The starting design is a nanobody of 122 residues, modelled against the flank of a type II toxin-antitoxin system RelE/ParE family toxin from Nitrobacteraceae.

Target sequence: MQLRYSRYVRSDLDTIWDTIAPHGVFTADAWLDKIEARFAQLLQFPYSAPIHSEIAANARALVVERWLVIYSVTSDSVDIIRVVDGARDLSRLDLPTD

Starting design: QVQLQESGGGLVQPGGSLTLSCAASGYTSSIKLMGWFRQAPGKENEGVAAIIISDGYTTYADSVKGRFTISRDNAKDTVYLRMNSLKPEDTAIYYCASYIVSVRRGIASEYWGQGTQVTVSS

Backbone model:
């Protein structure tokens, strides 16, 4: 099983870091570490988070505190699609076209 | 490089208990998650339990919840899987795995142990 990232994920993580960093750079780094550890958790338990078909067909969302890790599972990969604020209107979220 | 060594497997009767251990060595400071997988004959590899190194958050397969406990000795880079109320369907080779993940650094690495056999039979 392989971990893959959409073209949005790096920018999503940078945005999260930028939001937290004014309150402490070490705190911001620690949160990104926690989110990235949850990507590894999804490799081990790909189907552990509920399906969210309102976001996209076959999309799943894992809650990490105030953020959502939106992902999908293929036969050989866990595809991280977006990492966004959980209060965000998910119907307006840009998604990669596969 | 990370090296993983499992121990504690063996033969046990139904209802019995075993504790597996997995010692990590090498560049262990970058490990984000350690976990256990198992593979029974003719079946796909199954995630059993995982622990996040930074905060101790644990995740379990539904089939083992309430019976298995993953824990970590932070001082020794070692994780444990305490298996209680063992059933014949728990018979498998149990593998320890560790993960290093950083999107910012473009790193995704996984390391596997050699496996330890657990057999639950009368």
């Amino acid at each position: 099983m392989q971990l893959r990232y959409s073209r949005y994920v790096r920018s999503d993580l940078d945005t999260i870091w930028d939001t937290i960093a004014p309150h402490g750079v070490f705190t911001a780094d620690a949160w990104l570490d926690k989110i990235e550890a949850r990507f590894a958790q999804l490799l081990q338990f790909p189907y552990s988070a509920p399906i969210h078909s309102e976001i996209a067909a076959n999309a799943r969302a894992l809650v990490v505190e105030r953020w959502l890790v939106i992902y999908s599972v293929t036969s050989d990969s866990v595809d991280i699609i977006r990492v966004v604020d959980g209060a965000r209107d998910l119907s307006r979220l840009d998604l990669p076209t596969d | 490089q990370v090296q993983l060594q499992e121990s504690g497997g063996g033969l046990v009767q139904p209802g019995g208990s075993l504790t597996l251990s997995c010692a990590a060595s090498g560049y262990t400071s970058s490990i984000k998650l350690m976990g256990w997988f198992r593979q029974a004959p003719g079946k796909e590899n199954e995630g059993v339990a995982a622990i996040i190194i930074s905060d101790g958050y644990t995740t379990y397969a539904d089939s083992v919840k309430g019976r298995f406990t993953i824990s970590r000795d932070n001082a020794k880079d070692t994780v444990y899987l305490r298996m209680n109320s063992l059933k014949p369907e728990d018979t498998a080779i149990y593998y320890c795995a560790s993960y290093i993940v950083s999107v910012r650094r473009g790193i995704a690495s996984e390391y596997w142990g050699q496996g330890t056999q657990v057999t639950v039979s009368s």

Residues are numbered sequentially along each chain, without an antibody numbering scheme. All the structures here, and every shift in binding, come from computation and not from experiment.

The nanobody lies mainly along one target helix. In CDR1, its Lys32 forms a salt bridge with target Asp33, and its Leu33 rests on target Ala40 and Gln41. From CDR2, Ile52 and Tyr57 cover target Arg38, while framework residues Trp36, Phe37 and Ala49 gather around target Gln44. CDR3 spreads farther: its Tyr99 lies on target Ala40 and Leu43, Val101 meets Leu3, Val103 nestles among Tyr5, Arg10, Leu13 and Phe39, and Arg104 pairs with Asp29 and Glu36.

Each step makes one substitution in the nanobody and is compared with the reference, the best design up to that point.

What happens when Leu33 in CDR1 changes to Met? The prediction is essentially unchanged. Methionine keeps leucine's contacts with target Ala40 and Gln41, and its longer, flexible chain also reaches Gln44. Elsewhere, the nanobody's Val103 loses touch with target Arg10, so the gain and loss may offset each other. The starting design remains the reference.

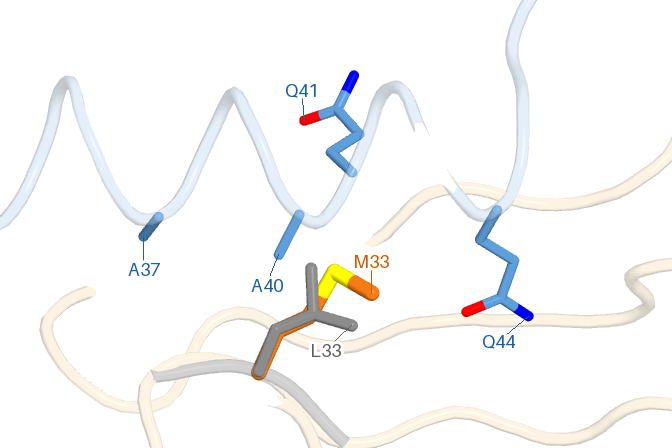
Leu33 to Met near target Ala37, Ala40, Gln41 and Gln44, with the old side chain in gray, the new one in orange and the target's residues in blue. The close-ups each come from a single predicted structure, whose polar contacts are dashed; only those that persist from model to model count as bonds in the text.

How does Val101 to Leu in CDR3 fare? It comes out level in the prediction. Valine touches target Leu3, and leucine, one carbon larger, adds Phe39. Both suit this hydrophobic patch, but the extra reach brings no clear benefit, and valine stays.

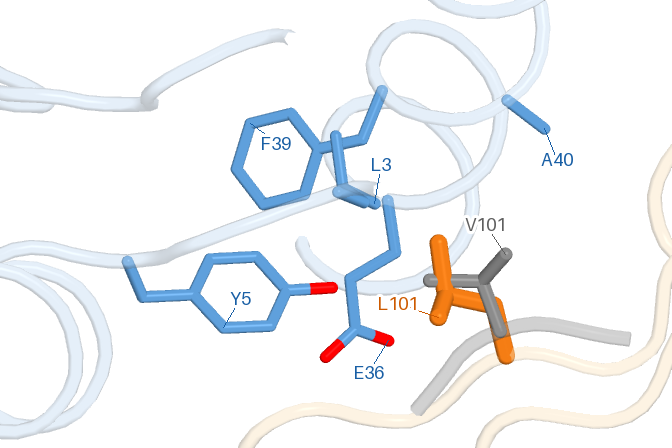
Val101 to Leu, with target Leu3, Tyr5, Glu36, Phe39 and Ala40.

What does Tyr57 to Phe do in CDR2? It is expected to make little difference. Either ring lies against target Arg38, which suggests that the aromatic surface makes the contact and the hydroxyl adds little. The reference keeps its tyrosine.

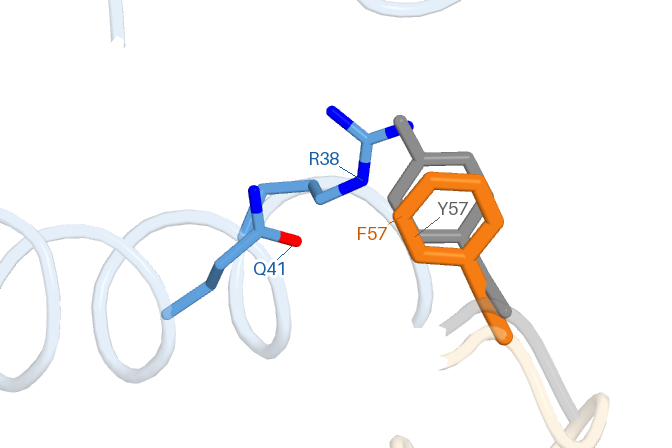
Tyr57 to Phe beside target Arg38 and Gln41.

What about Asp55 to Val, in the same loop? This is predicted to diminish binding sharply. Aspartate only grazes target Lys34, and with valine there is no reliable model of the complex to inspect. So faint a contact does not explain the loss. The negative charge may complement the lysine from a distance, or aspartate may support a turn that branched valine disfavors. Asp55 stays.

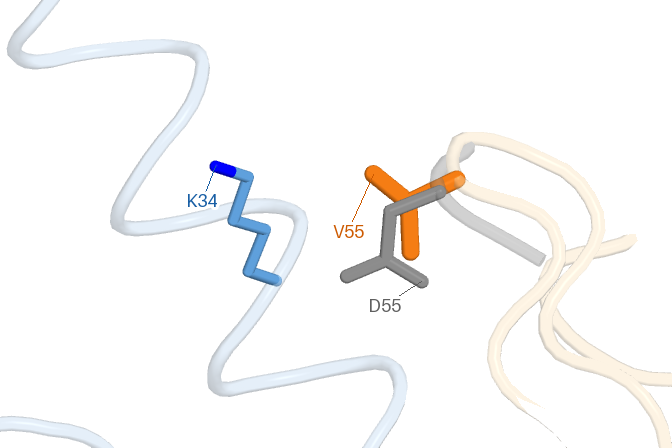
Asp55 to Val, shown with target Lys34.

How does the design respond to Glu110 to Arg in CDR3? The charge reversal is predicted to boost binding. Glutamate brushes target Met1, and arginine is similarly peripheral, skimming Met1 and Leu43. The clearer changes are elsewhere: the nanobody's Lys32 gains a salt bridge with target Glu36 and its Ala50 settles against Gln44, while its Arg104 loses the bridge to Asp29. The benefit may come from this resettling, or from a better charge match with the acidic residues on the target helix. The Arg110 design becomes the reference.

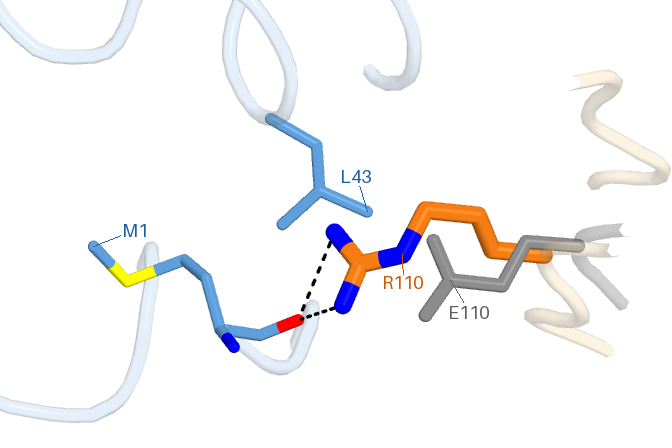
Glu110 to Arg near target Met1 and Leu43.

Does Ala108 to Val, nearby in CDR3, change anything? Predicted binding holds about steady. Both side chains touch target Leu3, but with valine here the nanobody's Val101 loses its own contact with Leu3, and its Ala50 slips off Gln44. The added bulk seems merely to redistribute the packing, so alanine is kept.

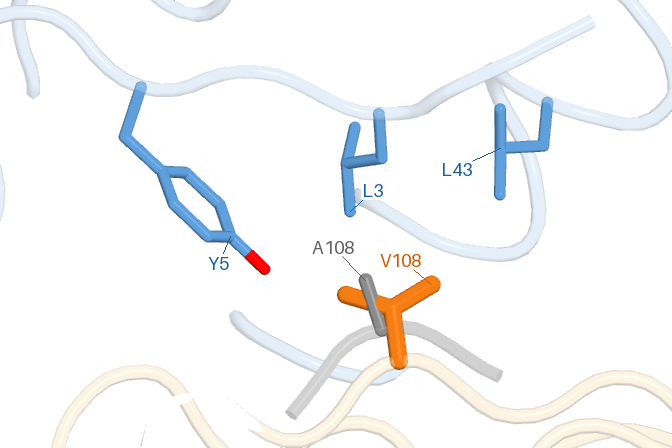
Ala108 to Val, with target Leu3, Tyr5 and Leu43.

What follows from Lys32 to Asn in CDR1? The new design comes out ahead in the prediction. Lysine lies along target Asp33, Glu36 and Ala37 and forms salt bridges with the acidic pair, whereas asparagine touches only Ala37. The contacts alone do not account for the gain. Exposed salt bridges often contribute little once the cost of shedding water and restraining a long side chain is paid, and a compact polar residue may let the loop sit more comfortably. The reference now carries Asn32 and Arg110.

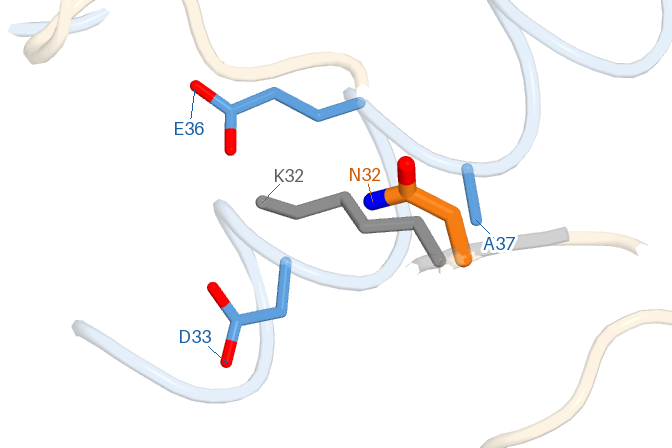
Lys32 to Asn opposite target Asp33, Glu36 and Ala37.

What is the effect of Val101 to Pro? It is expected to hurt badly. In the current reference, valine contacts target Leu3, Glu36 and Ala40, while the proline variant yields no trustworthy binding arrangement. Proline restricts the backbone and has no amide hydrogen to donate, so it may distort the stretch of CDR3 that presents Val103 to the target. The substitution is dropped.

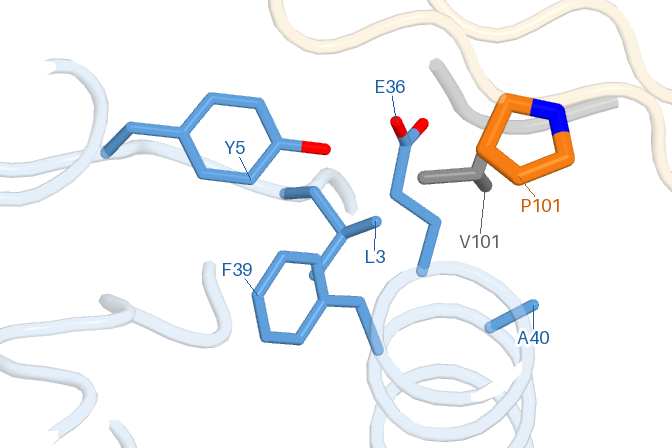
Val101 to Pro amid target Leu3, Tyr5, Glu36, Phe39 and Ala40.

How does Val101 to Leu do with Asn32 and Arg110 in place? This time it falls behind in the prediction. Leucine keeps target Leu3 and Ala40 and trades Glu36 for Phe39. Meanwhile, the nanobody's Tyr99 loses a hydrogen bond that it makes to target Gln44 in the reference, and its Ala108 comes away from Leu3. A larger side chain that the starting design could absorb now appears to displace its neighbors. Valine stays.

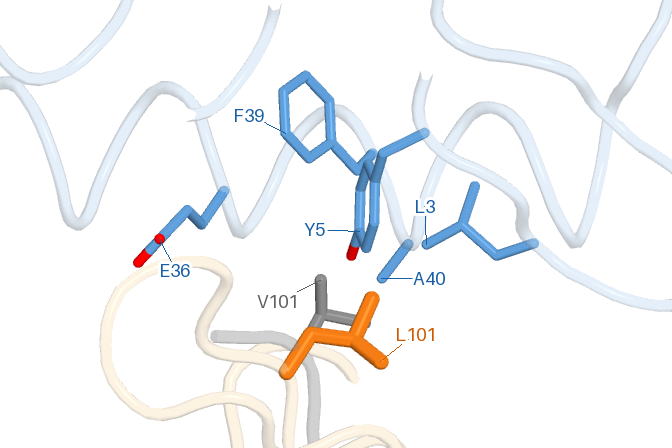
Val101 to Leu in the design carrying Asn32 and Arg110, with target Leu3, Tyr5, Glu36, Phe39 and Ala40.

Where does Ala50 to Leu in CDR2 lead? It comes out far behind in the prediction. Alanine makes only glancing contact with target Gln44 and Phe45. Leucine presses on both and on Gln41, and the nanobody's Asp55 moves against target Lys34. More contact need not mean a better fit: leucine probably crowds a tight spot beside the framework residues that hold target Gln44. Ala50 is retained.

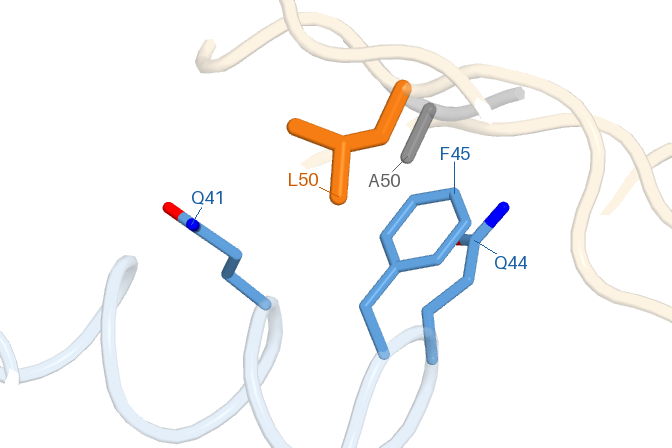
Ala50 to Leu facing target Gln41, Gln44 and Phe45.

What comes of Asn32 to Ile? The substitution is predicted to diminish binding. Isoleucine keeps asparagine's contact with target Ala37 and adds Ala40, but it also puts a branched, nonpolar group near the acidic part of the helix. Taken with the lysine result, this suggests that the position prefers something both small and polar. The reference keeps Asn32.

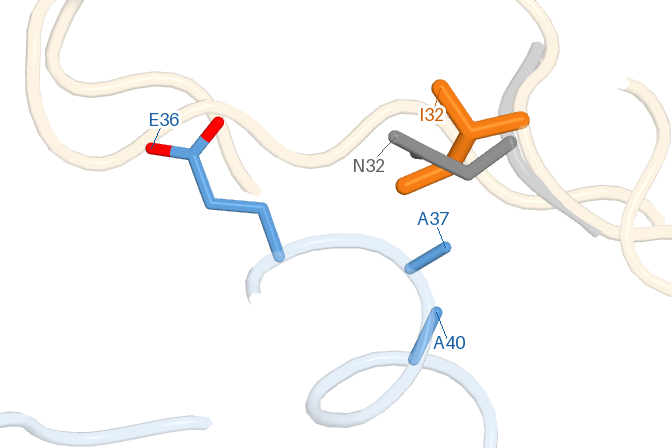
Asn32 to Ile alongside target Glu36, Ala37 and Ala40.

How does Ser102 to Thr in CDR3 turn out? It is expected to hurt. Serine sits at the fringe of target Glu36, and threonine forms a hydrogen bond with it, so the contacts offer no obvious reason for the decline. Threonine's extra methyl group may constrain the loop between Val101 and Val103 at a cost the bond cannot repay. Serine stays.

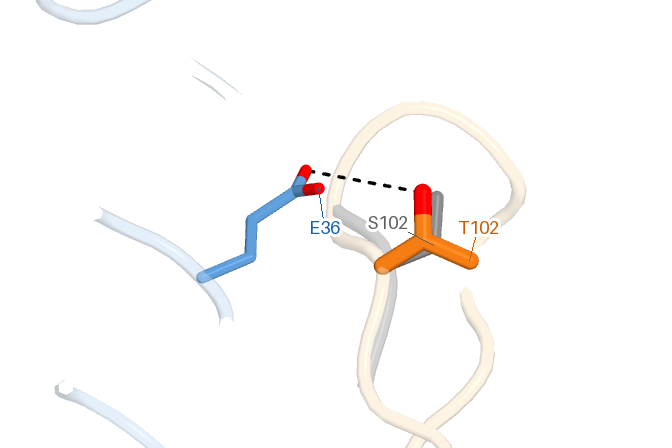
Ser102 to Thr next to target Glu36.

And Tyr99 to Leu, earlier in that loop? The prediction puts it behind the reference. Tyrosine spans target Ala40, Leu43 and Gln44 and hydrogen bonds to the glutamine. Leucine preserves the hydrophobic contacts with Ala40 and Leu43 but gives up Gln44 entirely, and the nanobody's Ala108 also loses target Leu3. The site seems to reward a broad ring with a polar tip, and Tyr99 is kept.

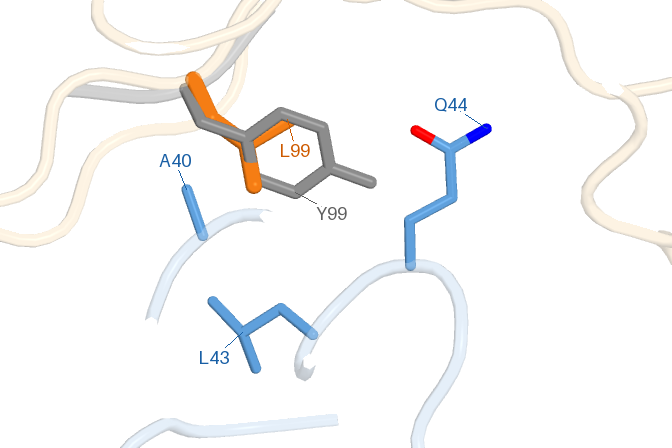
Tyr99 to Leu, with target Ala40, Leu43 and Gln44.

Back in CDR1, what does Leu33 to Arg do? A steep drop in binding is predicted. Leucine covers target Ala40 and Gln41, whereas with arginine the nanobody finds no convincing placement on the target. A likely cause is that a bulky charged group is forced against a surface with no opposite charge to meet it. Leucine remains.

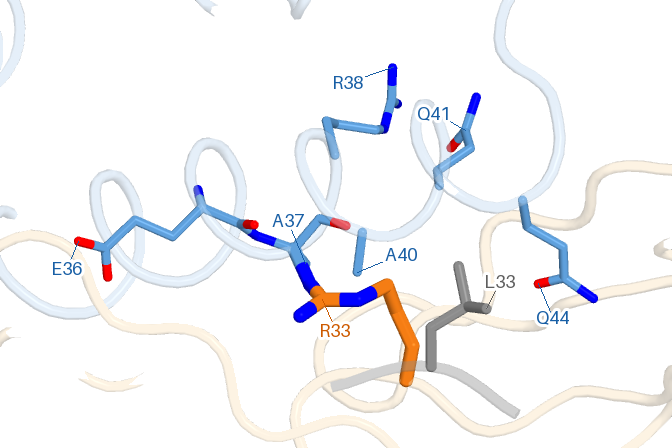
Leu33 to Arg near target Glu36, Ala37, Arg38, Ala40, Gln41 and Gln44.

What about the opposite charge, Leu33 to Glu? This too is expected to hurt severely. Again no dependable model of the complex emerges, so nothing can be said about what replaces leucine's contacts with target Ala40 and Gln41. Since both charges fare so poorly, the problem is probably the burial of any charge here. The reference is unchanged.

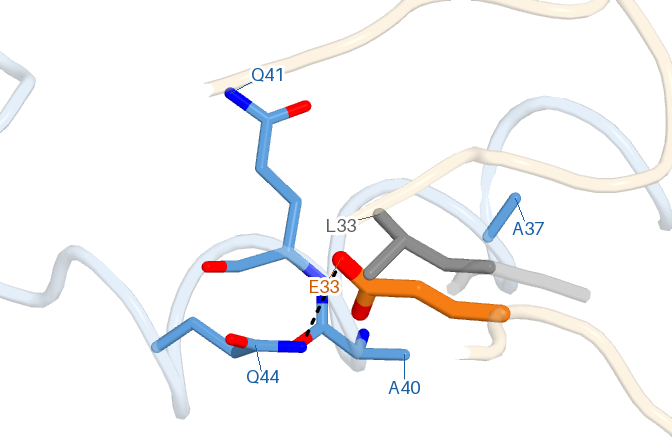
Leu33 to Glu by target Ala37, Ala40, Gln41 and Gln44.

How does Leu33 to Met fare in the current reference? It is predicted to boost binding. As before, methionine holds on to target Ala40 and Gln41 and extends to Gln44, with a side chain that is nonpolar and pliable. This time no contact is lost elsewhere. The same substitution was neutral in the starting design, so its value apparently depends on Asn32, Arg110 or both. Met33 joins the reference.

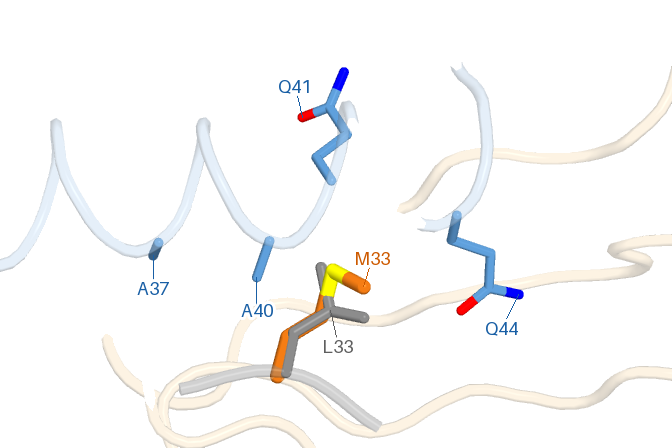
Leu33 to Met in the design carrying Asn32 and Arg110, with target Ala37, Ala40, Gln41 and Gln44.

The best design overall therefore combines Lys32 to Asn, Leu33 to Met and Glu110 to Arg. It comes out far ahead of the starting design in the prediction, and its interface is modelled with confidence.

Final design: QVQLQESGGGLVQPGGSLTLSCAASGYTSSINMMGWFRQAPGKENEGVAAIIISDGYTTYADSVKGRFTISRDNAKDTVYLRMNSLKPEDTAIYYCASYIVSVRRGIASRYWGQGTQVTVSS

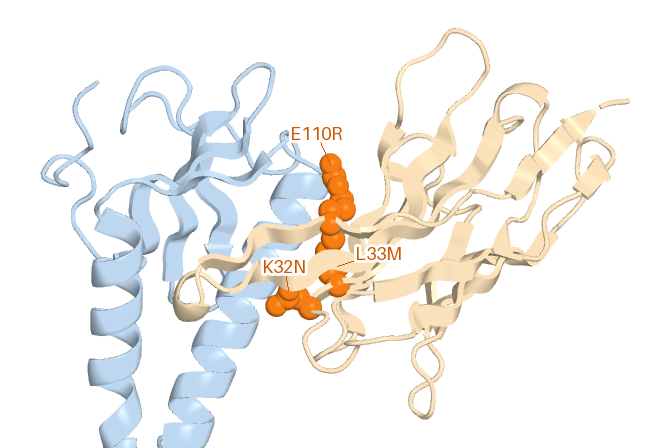
The whole final complex, with the target in pale blue, the nanobody in pale orange and the side chains that differ from the start as orange spheres.

For this target, the predictions favor close, uncharged packing around its Ala37, Ala40, Gln41 and Gln44. On the nanobody, that means a small polar residue at position 32, a flexible nonpolar one at 33, and a tyrosine at 99 that can both cover the helix and hydrogen bond to target Gln44. Position 57 accepts either tyrosine or phenylalanine against target Arg38, and compact valine suits position 101, by target Leu3 and Phe39. At the rim, aspartate is preferred to valine at 55, and arginine to glutamate at 110.

Other nanobody residues carry the modelled interface but were never varied: Trp36, Phe37 and Ala49 around target Gln44, Ile52 and Thr59 in CDR2, Val103 in its largely hydrophobic niche, and Arg104, which in the final design pairs with target Asp29.

The predictions argue against a charge at nanobody position 33, proline at 101, isoleucine at 32, leucine at 99, and added bulk at 50, 101 or 102. They favor a snug fit over extra contacts, and they suggest retesting a neutral substitution once other parts of the binder have changed.